# Shaping a minibinder for a glutamine amidotransferase domain

A histidine lies on a strand among the helices and loops of the site studied here. It belongs to the target, a glutamine amidotransferase domain-containing protein from Methyloceanibacter superfactus.

Target sequence: MSVNDPLPWIEDELSLIRQGQARGMPMLGHCLGSQLISKALGGTVAPMPAKEIGWHTVTRSERSGADAWLGDVPDQFDILIWHHDAFTLPPGADPLYSSPFCPDQAFVLGNTLATVAHIEVTAPLLREWLSIYGHDIAPVSASVQDIEQIRHRLDERVQEMHDTLTDRLYDRWLARLPEHESR

Starting minibinder, 65 residues: MSEEIDEALDKLEELAKKYKFPETFRKIIKALRKVAKEALEFSSSDEEKEILLQYLKGKLKELNQ

This is the structural model for those sequences.
């Protein structure tokens, strides 16, 4: 399913995202959710020339707005990517990181965080995805790893991604929730 | 909020335990439950409740199929 499909519930979801953003509500989107956020807030979503699948090194943005969310995250780090559609940045958004194949991997706009990558994935979940979908990873290319490349050091790479990026972003997003007072 | 939405959020929490998601992710699920409650109390239409349920079901599909 694409965020561009002419389904009534997609328009209702886009409207809810716009209302939340206008009220300053923190929002968080991964994969499809990030694409809905981009489209709702003025970005576009379209397929890339090729899929981007596997462990990819991304480069953090040098924008000052990114520093507030990334802090001491290294300039380059690896994340798990598995997508074909890419979004563009909505007006006023700050990019967080990019890959060689996808310039807009993630952004923040106000208190809203969107990332097309699967920074949430765990080792058991990724093994399940490889068991179910691994035979459909094709063709292998510069942007598409095969099953064995994705499995290589899988537990260590997932933990490194969580320690380096994921927990940082989630803590920063959680700190912005209006129903939780700072303590 | 409807029982179906509570059940979808309960399933997300079960999947997060099954797949050993970190504590920060579990905090996000709790935040989603609060947001869903507020959206349901603000909205009275069955269409809006169904949209929220479809969103939660989509998240479950991403995690488990």
């Amino acid at each position: 399913m694409s965020v561009n499909d002419p389904l009534p519930w997609i328009e209702d979801e886009l409207s809810l995202i716009r209302q939340g953003q206008a009220r300053g509500m923190p929002m968080l989107g991964h994969c499809l959710g990030s694409q809905l956020i981009s489209k709702a807030l003025g970005g576009t979503v379209a397929p890339m020339p090729a899929k981007e699948i596997g462990w990819h090194t991304v480069t953090r943005s040098e924008r000052s707005g990114a520093d507030a969310w990334l802090g001491d995250v290294p300039d380059q780090f690896d994340i798990l990517i598995w997508h074909h559609d890419a979004f563009t940045l909505p007006p006023g958004a700050d990019p967080l990181y990019s890959s060689p194949f996808c310039p807009d991997q993630a952004f923040v706009l106000g208190n809203t965080l969107a990332t097309v990558a699967h920074i949430e994935v765990t080792a058991p979940l990724l093994r399940e995805w490889l068991s179910i979908y691994g035979h459909d990873i094709a063709p292998v290319s510069a942007s598409v790893q095969d099953i064995e490349q994705i499995r290589h050091r899988l537990d260590e790479r997932v933990q490194e991604m969580h320690d380096t990026l994921t927990d940082r972003l989630y803590d920063r997003w959680l700190a912005r929730l209006p129903e939780h007072e700072s303590r | 909020m409807s029982e179906e939405i509570d059940e979808a959020l309960d399933k997300l929490e079960e999947l997060a335990k099954k797949y050993k998601f970190p504590e920060t992710f579990r905090k996000i699920i709790k935040a989603l439950r609060k947001v869903a409650k507020e959206a349901l109390e603000f909205s009275s239409s069955d269409e809006e409740k169904e949209i929220l349920l479809q969103y939660l079901k989509g998240k479950l599909k991403e995690l488990n199929q």

All structures and binding changes here come from a computer model's assessment of predicted interfaces, not from measurement. Each variant mutates the best binder so far, called the template, and is compared with it.

## K61→R

The starting binder cannot be placed reliably on the target, so K61, in helix 3, has no defined partner. What does arginine do here?

Prediction: The mutation is expected to enhance affinity. R61 forms a salt bridge with target E13, perhaps because its broad guanidinium group pairs well with a carboxylate. This variant becomes the template.

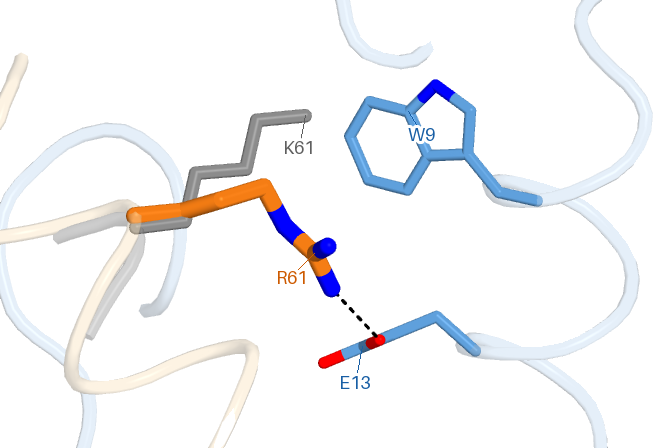
K61→R near target W9 and E13, with the old binder laid onto the new pose (old side chain gray, new orange, target residues blue). Here and below, any dashes link polar atoms that lie close in one sampled model; the discussion ignores those that don't recur across predictions.

## F21→L

Loop residue F21 rests against target T122 and L125. How does the smaller leucine compare?

Prediction: Predicted binding is improved, and L21 is kept. It only grazes target E120, T122 and L125, while binder F25 gains contact with target E120 and binder K20 loses its packing against target P124. Less bulk may let neighboring residues settle better.

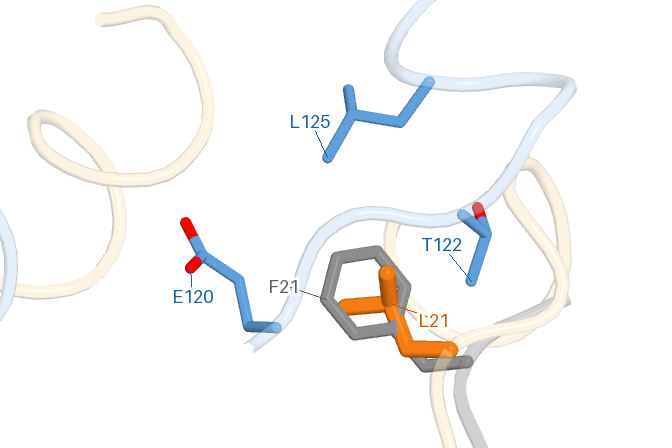
F21→L beside target E120, T122 and L125.

## E38→W

E38, in helix 2, touches and hydrogen-bonds to target H180. What follows from tryptophan?

Prediction: It is predicted to impair binding severely, and E38 stays. The binder no longer has a dependable placement, possibly because the bulky indole cannot reproduce the polar contact.

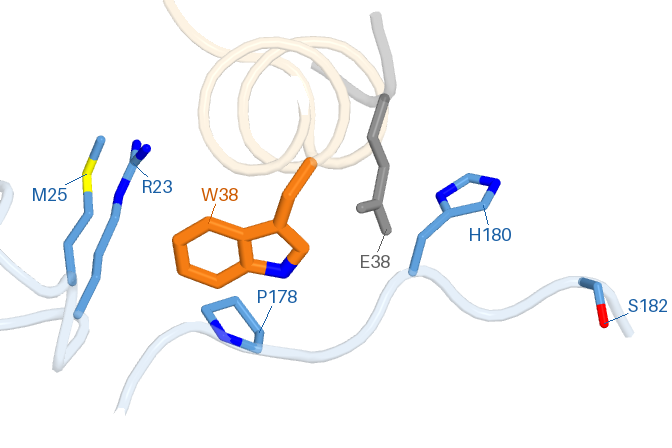
E38→W with target R23, M25, P178 and H180.

## E62→L

E62, in helix 3, lies against target G29 and H30, hydrogen-bonding to the histidine's backbone and side chain. How does leucine fare?

Prediction: Predicted binding is greatly reduced, so the template is unchanged. The pose becomes uncertain, probably because a hydrocarbon side chain cannot make those hydrogen bonds.

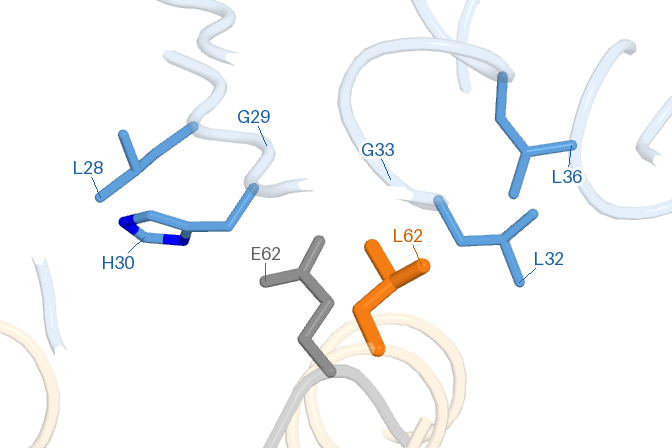
E62→L near target L28, G29 and H30.

## T24→V

T24, in helix 2, hydrogen-bonds to target D167 and nestles against it and Y170. What if the similarly shaped valine takes over?

Prediction: The swap is predicted to be strongly deleterious and is dropped. No reliable pose remains. Valine has a methyl in place of the hydroxyl, which suggests that the hydrogen bond matters.

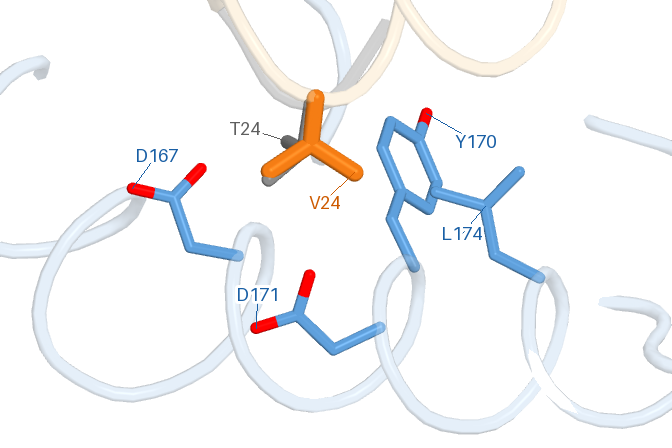
T24→V with target D167, Y170, D171 and L174.

## K37→F and F42→H

Neither K37, in helix 2, nor F42, in a loop, touches the target consistently. What happens with phenylalanine at 37 and histidine at 42?

Prediction: Together they are predicted to be neutral and are not adopted. Neither new residue finds a lasting partner, which likely explains the result.

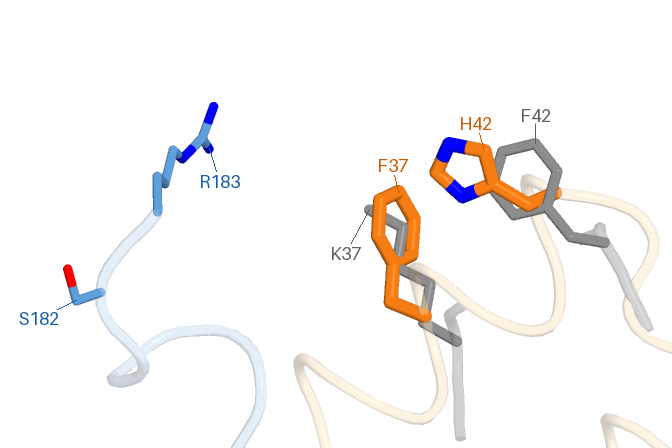
K37→F and F42→H with target S182 and R183.

## Q54→E

Q54, in helix 3, leans on target L16. What is the effect of a negative charge here?

Prediction: Glutamate is expected to reduce affinity, so Q54 stays. E54 still meets target L16 but sits close to target E13, and the like charges probably repel. Binder E38 also loses its hydrogen bond to target H180.

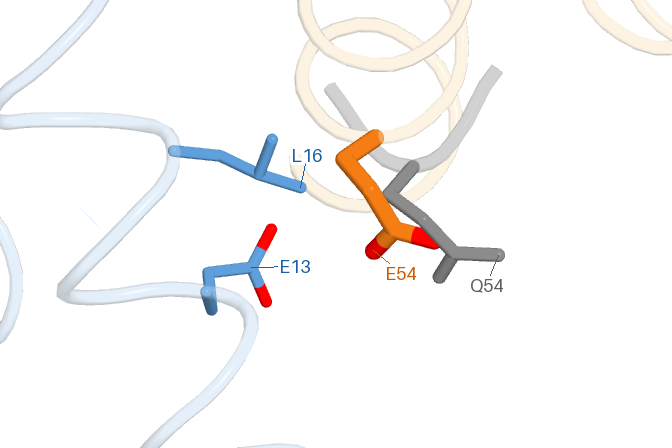
Q54→E beside target E13 and L16.

## E62→K

E62 touches target G29 and hydrogen-bonds to target H30. What does reversing its charge do?

Prediction: Lysine is predicted to impair binding sharply and is discarded. The model cannot settle on a pose. Like leucine, lysine lacks side-chain oxygens to accept hydrogen bonds, a plausible shared cause.

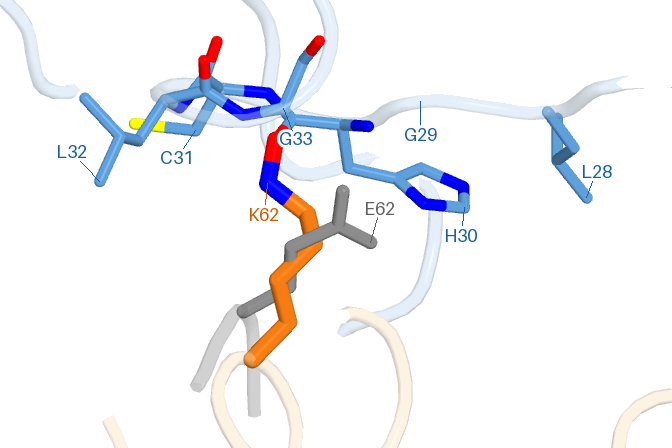
E62→K near target G29, H30 and C31.

## F25→Y

F25, in helix 2, sits against target E120 and Y170. Does a hydroxyl on the ring change anything?

Prediction: Tyrosine is predicted to be beneficial and joins the template. The ring keeps its partners. Elsewhere, binder Y19 and Q54 gain hydrogen bonds to target E128 and E13, respectively, and binder I51 reaches target G20, while binder E38 loses its bond to target H180. The gain may reflect a shift in how the whole binder sits.

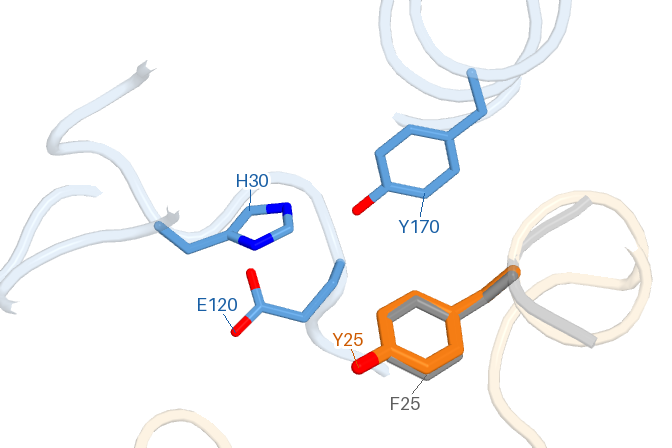
F25→Y with target H30, E120 and Y170.

## P22→Q

Loop residue P22 contacts target H162. How does the more flexible glutamine do?

Prediction: It is expected to reduce affinity greatly, and P22 is retained. Q22 keeps that contact and adds a hydrogen bond to target D167, but binder Q54 loses its hold on target E13, and binder E62 its packing against target G29. Proline's rigidity may keep distant contacts aligned.

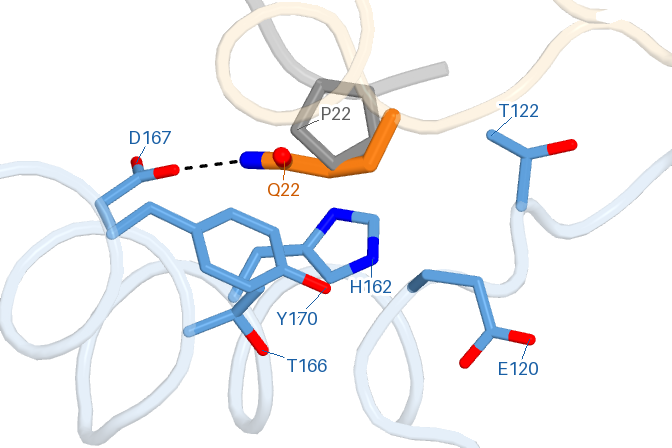
P22→Q near target H162, T166 and D167.

## Y55→F and N64→K

In helix 3, Y55 touches target M27 and hydrogen-bonds to the backbone of target L28, while N64 lies against target W129 and Y133. What do phenylalanine at 55 and lysine at 64 do together?

Prediction: The pair is predicted to improve binding, and both are carried forward. F55 nestles among target M27, L28 and W173, a nonpolar patch that may suit a ring without a hydroxyl. Binder K64 and L63 make backbone hydrogen bonds to target Y133 and W129, respectively. Neither mutation can be credited alone.

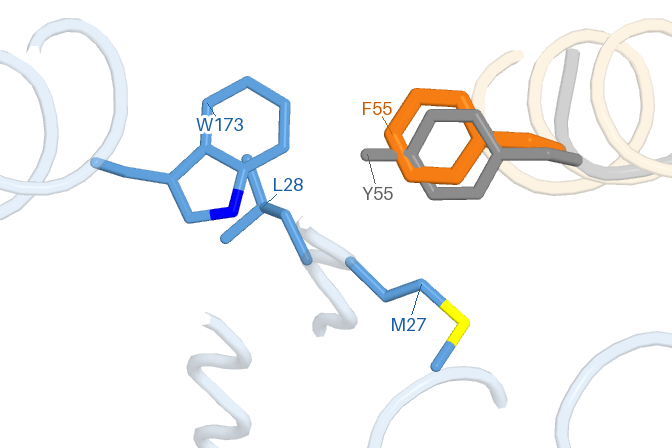
Y55→F with target M27, L28 and W173.

## I28→D

I28, in helix 2, fits against target Y170, W173 and L174. What comes of aspartate here?

Prediction: Predicted binding is sharply reduced, and I28 stays. The binder's placement becomes unreliable, likely because burying a charge against these hydrophobic side chains is costly.

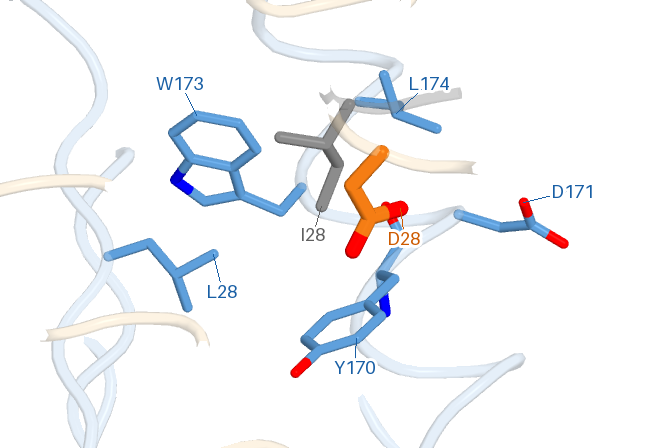
I28→D near target Y170, W173 and L174, with the variant laid onto the earlier design's pose.

## Q65→L

The terminal Q65 contacts target W82, W129 and Y133. How does leucine compare?

Prediction: Predicted binding is essentially unchanged, and the template keeps Q65. L65 meets target L125 and E128 instead. Binder P22 gains packing against target E120, and binder K64 against target W129 and Y133, but binder Y19 loses its hydrogen bond to target E128. These changes may cancel.

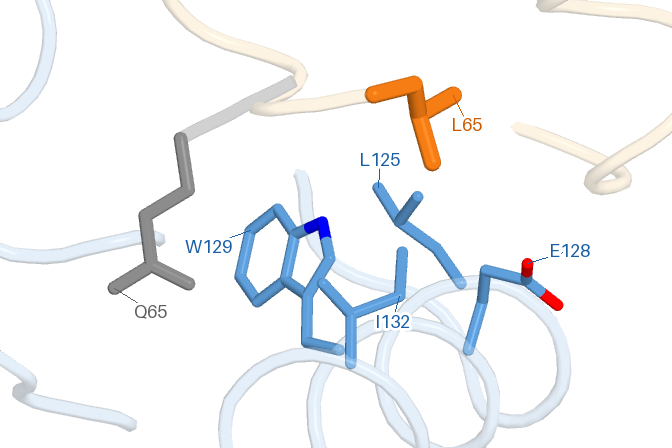
Q65→L with target L125, E128 and W129, the old binder laid onto the new pose.

## Q54→N and E62→D

Q54 touches target E13 and L16, and E62 engages target G29 and H30. What if both side chains are shortened by one carbon?

Prediction: The combination is predicted to be neutral and is set aside. N54 keeps its partners. D62 still touches and hydrogen-bonds to target H30, though without the backbone bond or the G29 contact, and binder R61 leaves target W9. Keeping a carboxylate at the histidine may be enough.

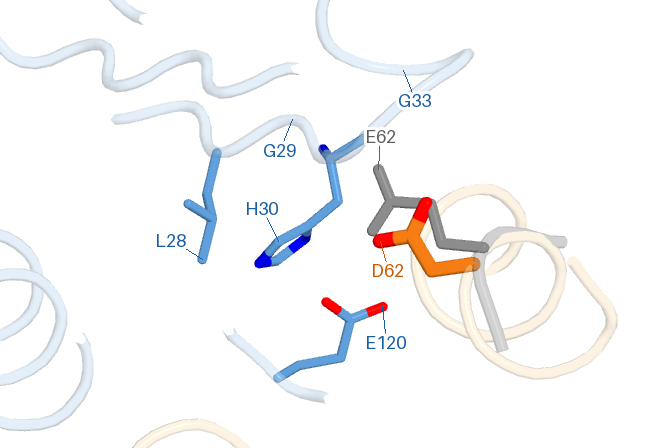
E62→D near target G29, H30 and E120.

## Q54→N

With Q54 lying against target E13 and L16, what does asparagine do by itself?

Prediction: It is expected to leave affinity about the same, so Q54 remains. N54 has the same partners, while binder E47 gains contact with target R23 and binder I51 loses target L16. Either neutral amide seems to fit.

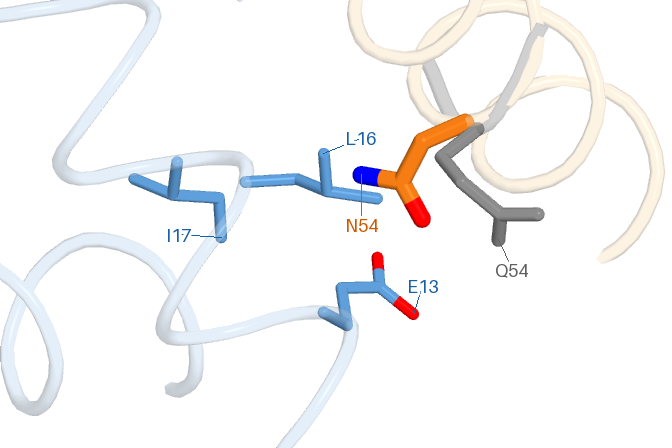
Q54→N beside target E13, L16 and I17.

## K59→L

K59, in helix 3, hydrogen-bonds to the backbone of target L28. What happens with leucine?

Prediction: Predicted binding is about unchanged, and the mutation is not kept. L59 only brushes target L28, suggesting that the lost hydrogen bond contributes little overall.

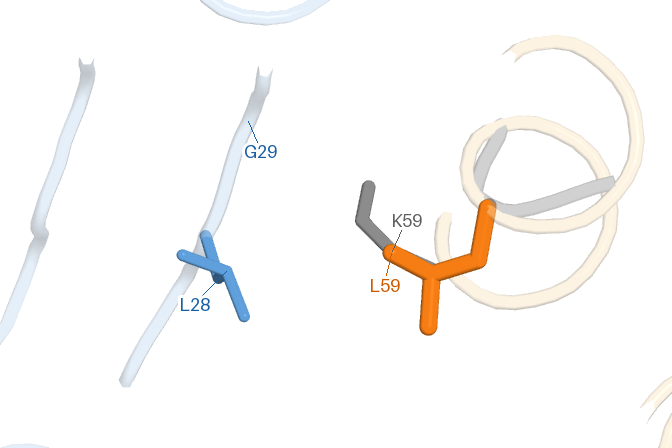
K59→L with target L28 and G29.

## K20→Y

Loop residue K20 makes only glancing contact with target T122 and P124. How does tyrosine fare?

Prediction: It is predicted to be highly deleterious, so K20 stays. Y20 skims the same residues, and the contacts do not explain the loss.

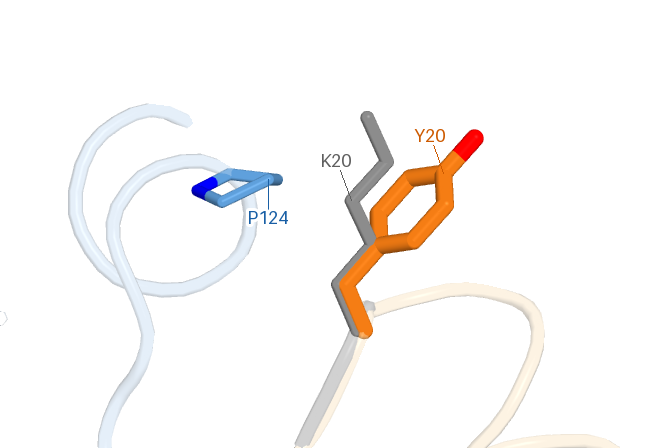
K20→Y near target P124.

## K27→R

K27, in helix 2, rests on target L174. What does arginine change?

Prediction: The mutation is predicted to be neutral and is not adopted. R27 trades that packing for a salt bridge with target D171, apparently an even exchange.

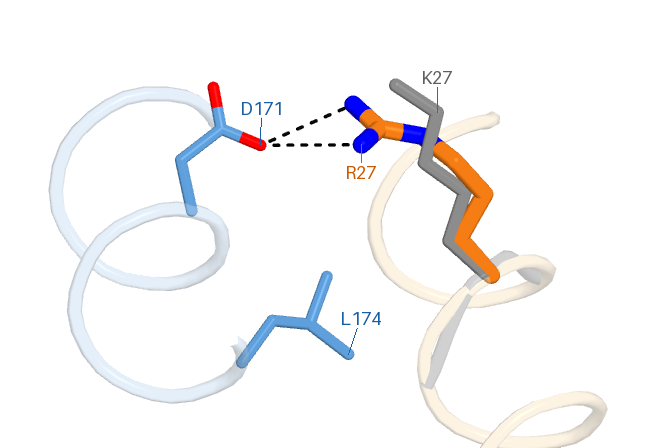
K27→R with target D171 and L174.

## The resulting design

The best design carries F21→L, F25→Y, Y55→F, K61→R and N64→K. Its predicted binding is greatly improved over the start, and its interface is modelled with confidence.

Final sequence: MSEEIDEALDKLEELAKKYKLPETYRKIIKALRKVAKEALEFSSSDEEKEILLQFLKGKLRELKQ

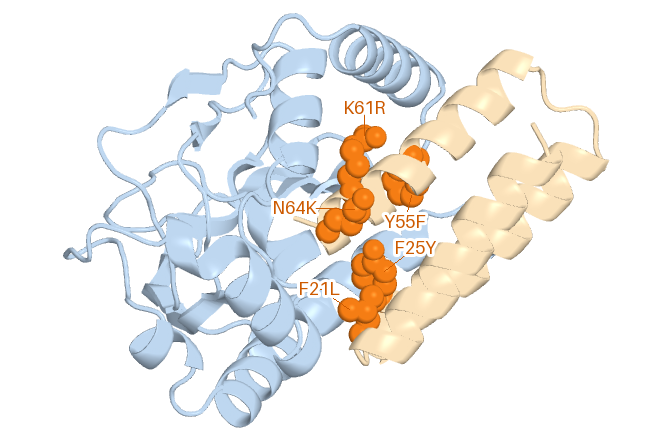
The final complex, with the target pale blue, the binder pale orange and side chains that differ from the start as orange spheres.

## What this target wants from a binder

The predictions favor a hydrophobic center, with binder I28 against target Y170, W173 and L174, and binder Y25 against target E120 and Y170. Binder F55 extends it to target M27 and L28, although its benefit is seen only together with binder K64.

Around that center, they favor a carboxylate at binder position 62 for target H30, a hydroxyl at 24 for target D167, and a neutral amide at 54 beside target E13. Arginine is preferred at 61, where it ends up against target W9. In the binder loop, the model prefers lysine at 20, leucine at 21 and proline at 22. Binder E47 and E48 form salt bridges with target R23, but no variant probes them.

The predictions argue against aspartate at 28, leucine or lysine at 62, valine at 24, a negative charge at 54, tyrosine at 20 and tryptophan at 38. An added hydrogen bond or salt bridge does not by itself improve predicted binding, so each should be weighed against the contacts it displaces.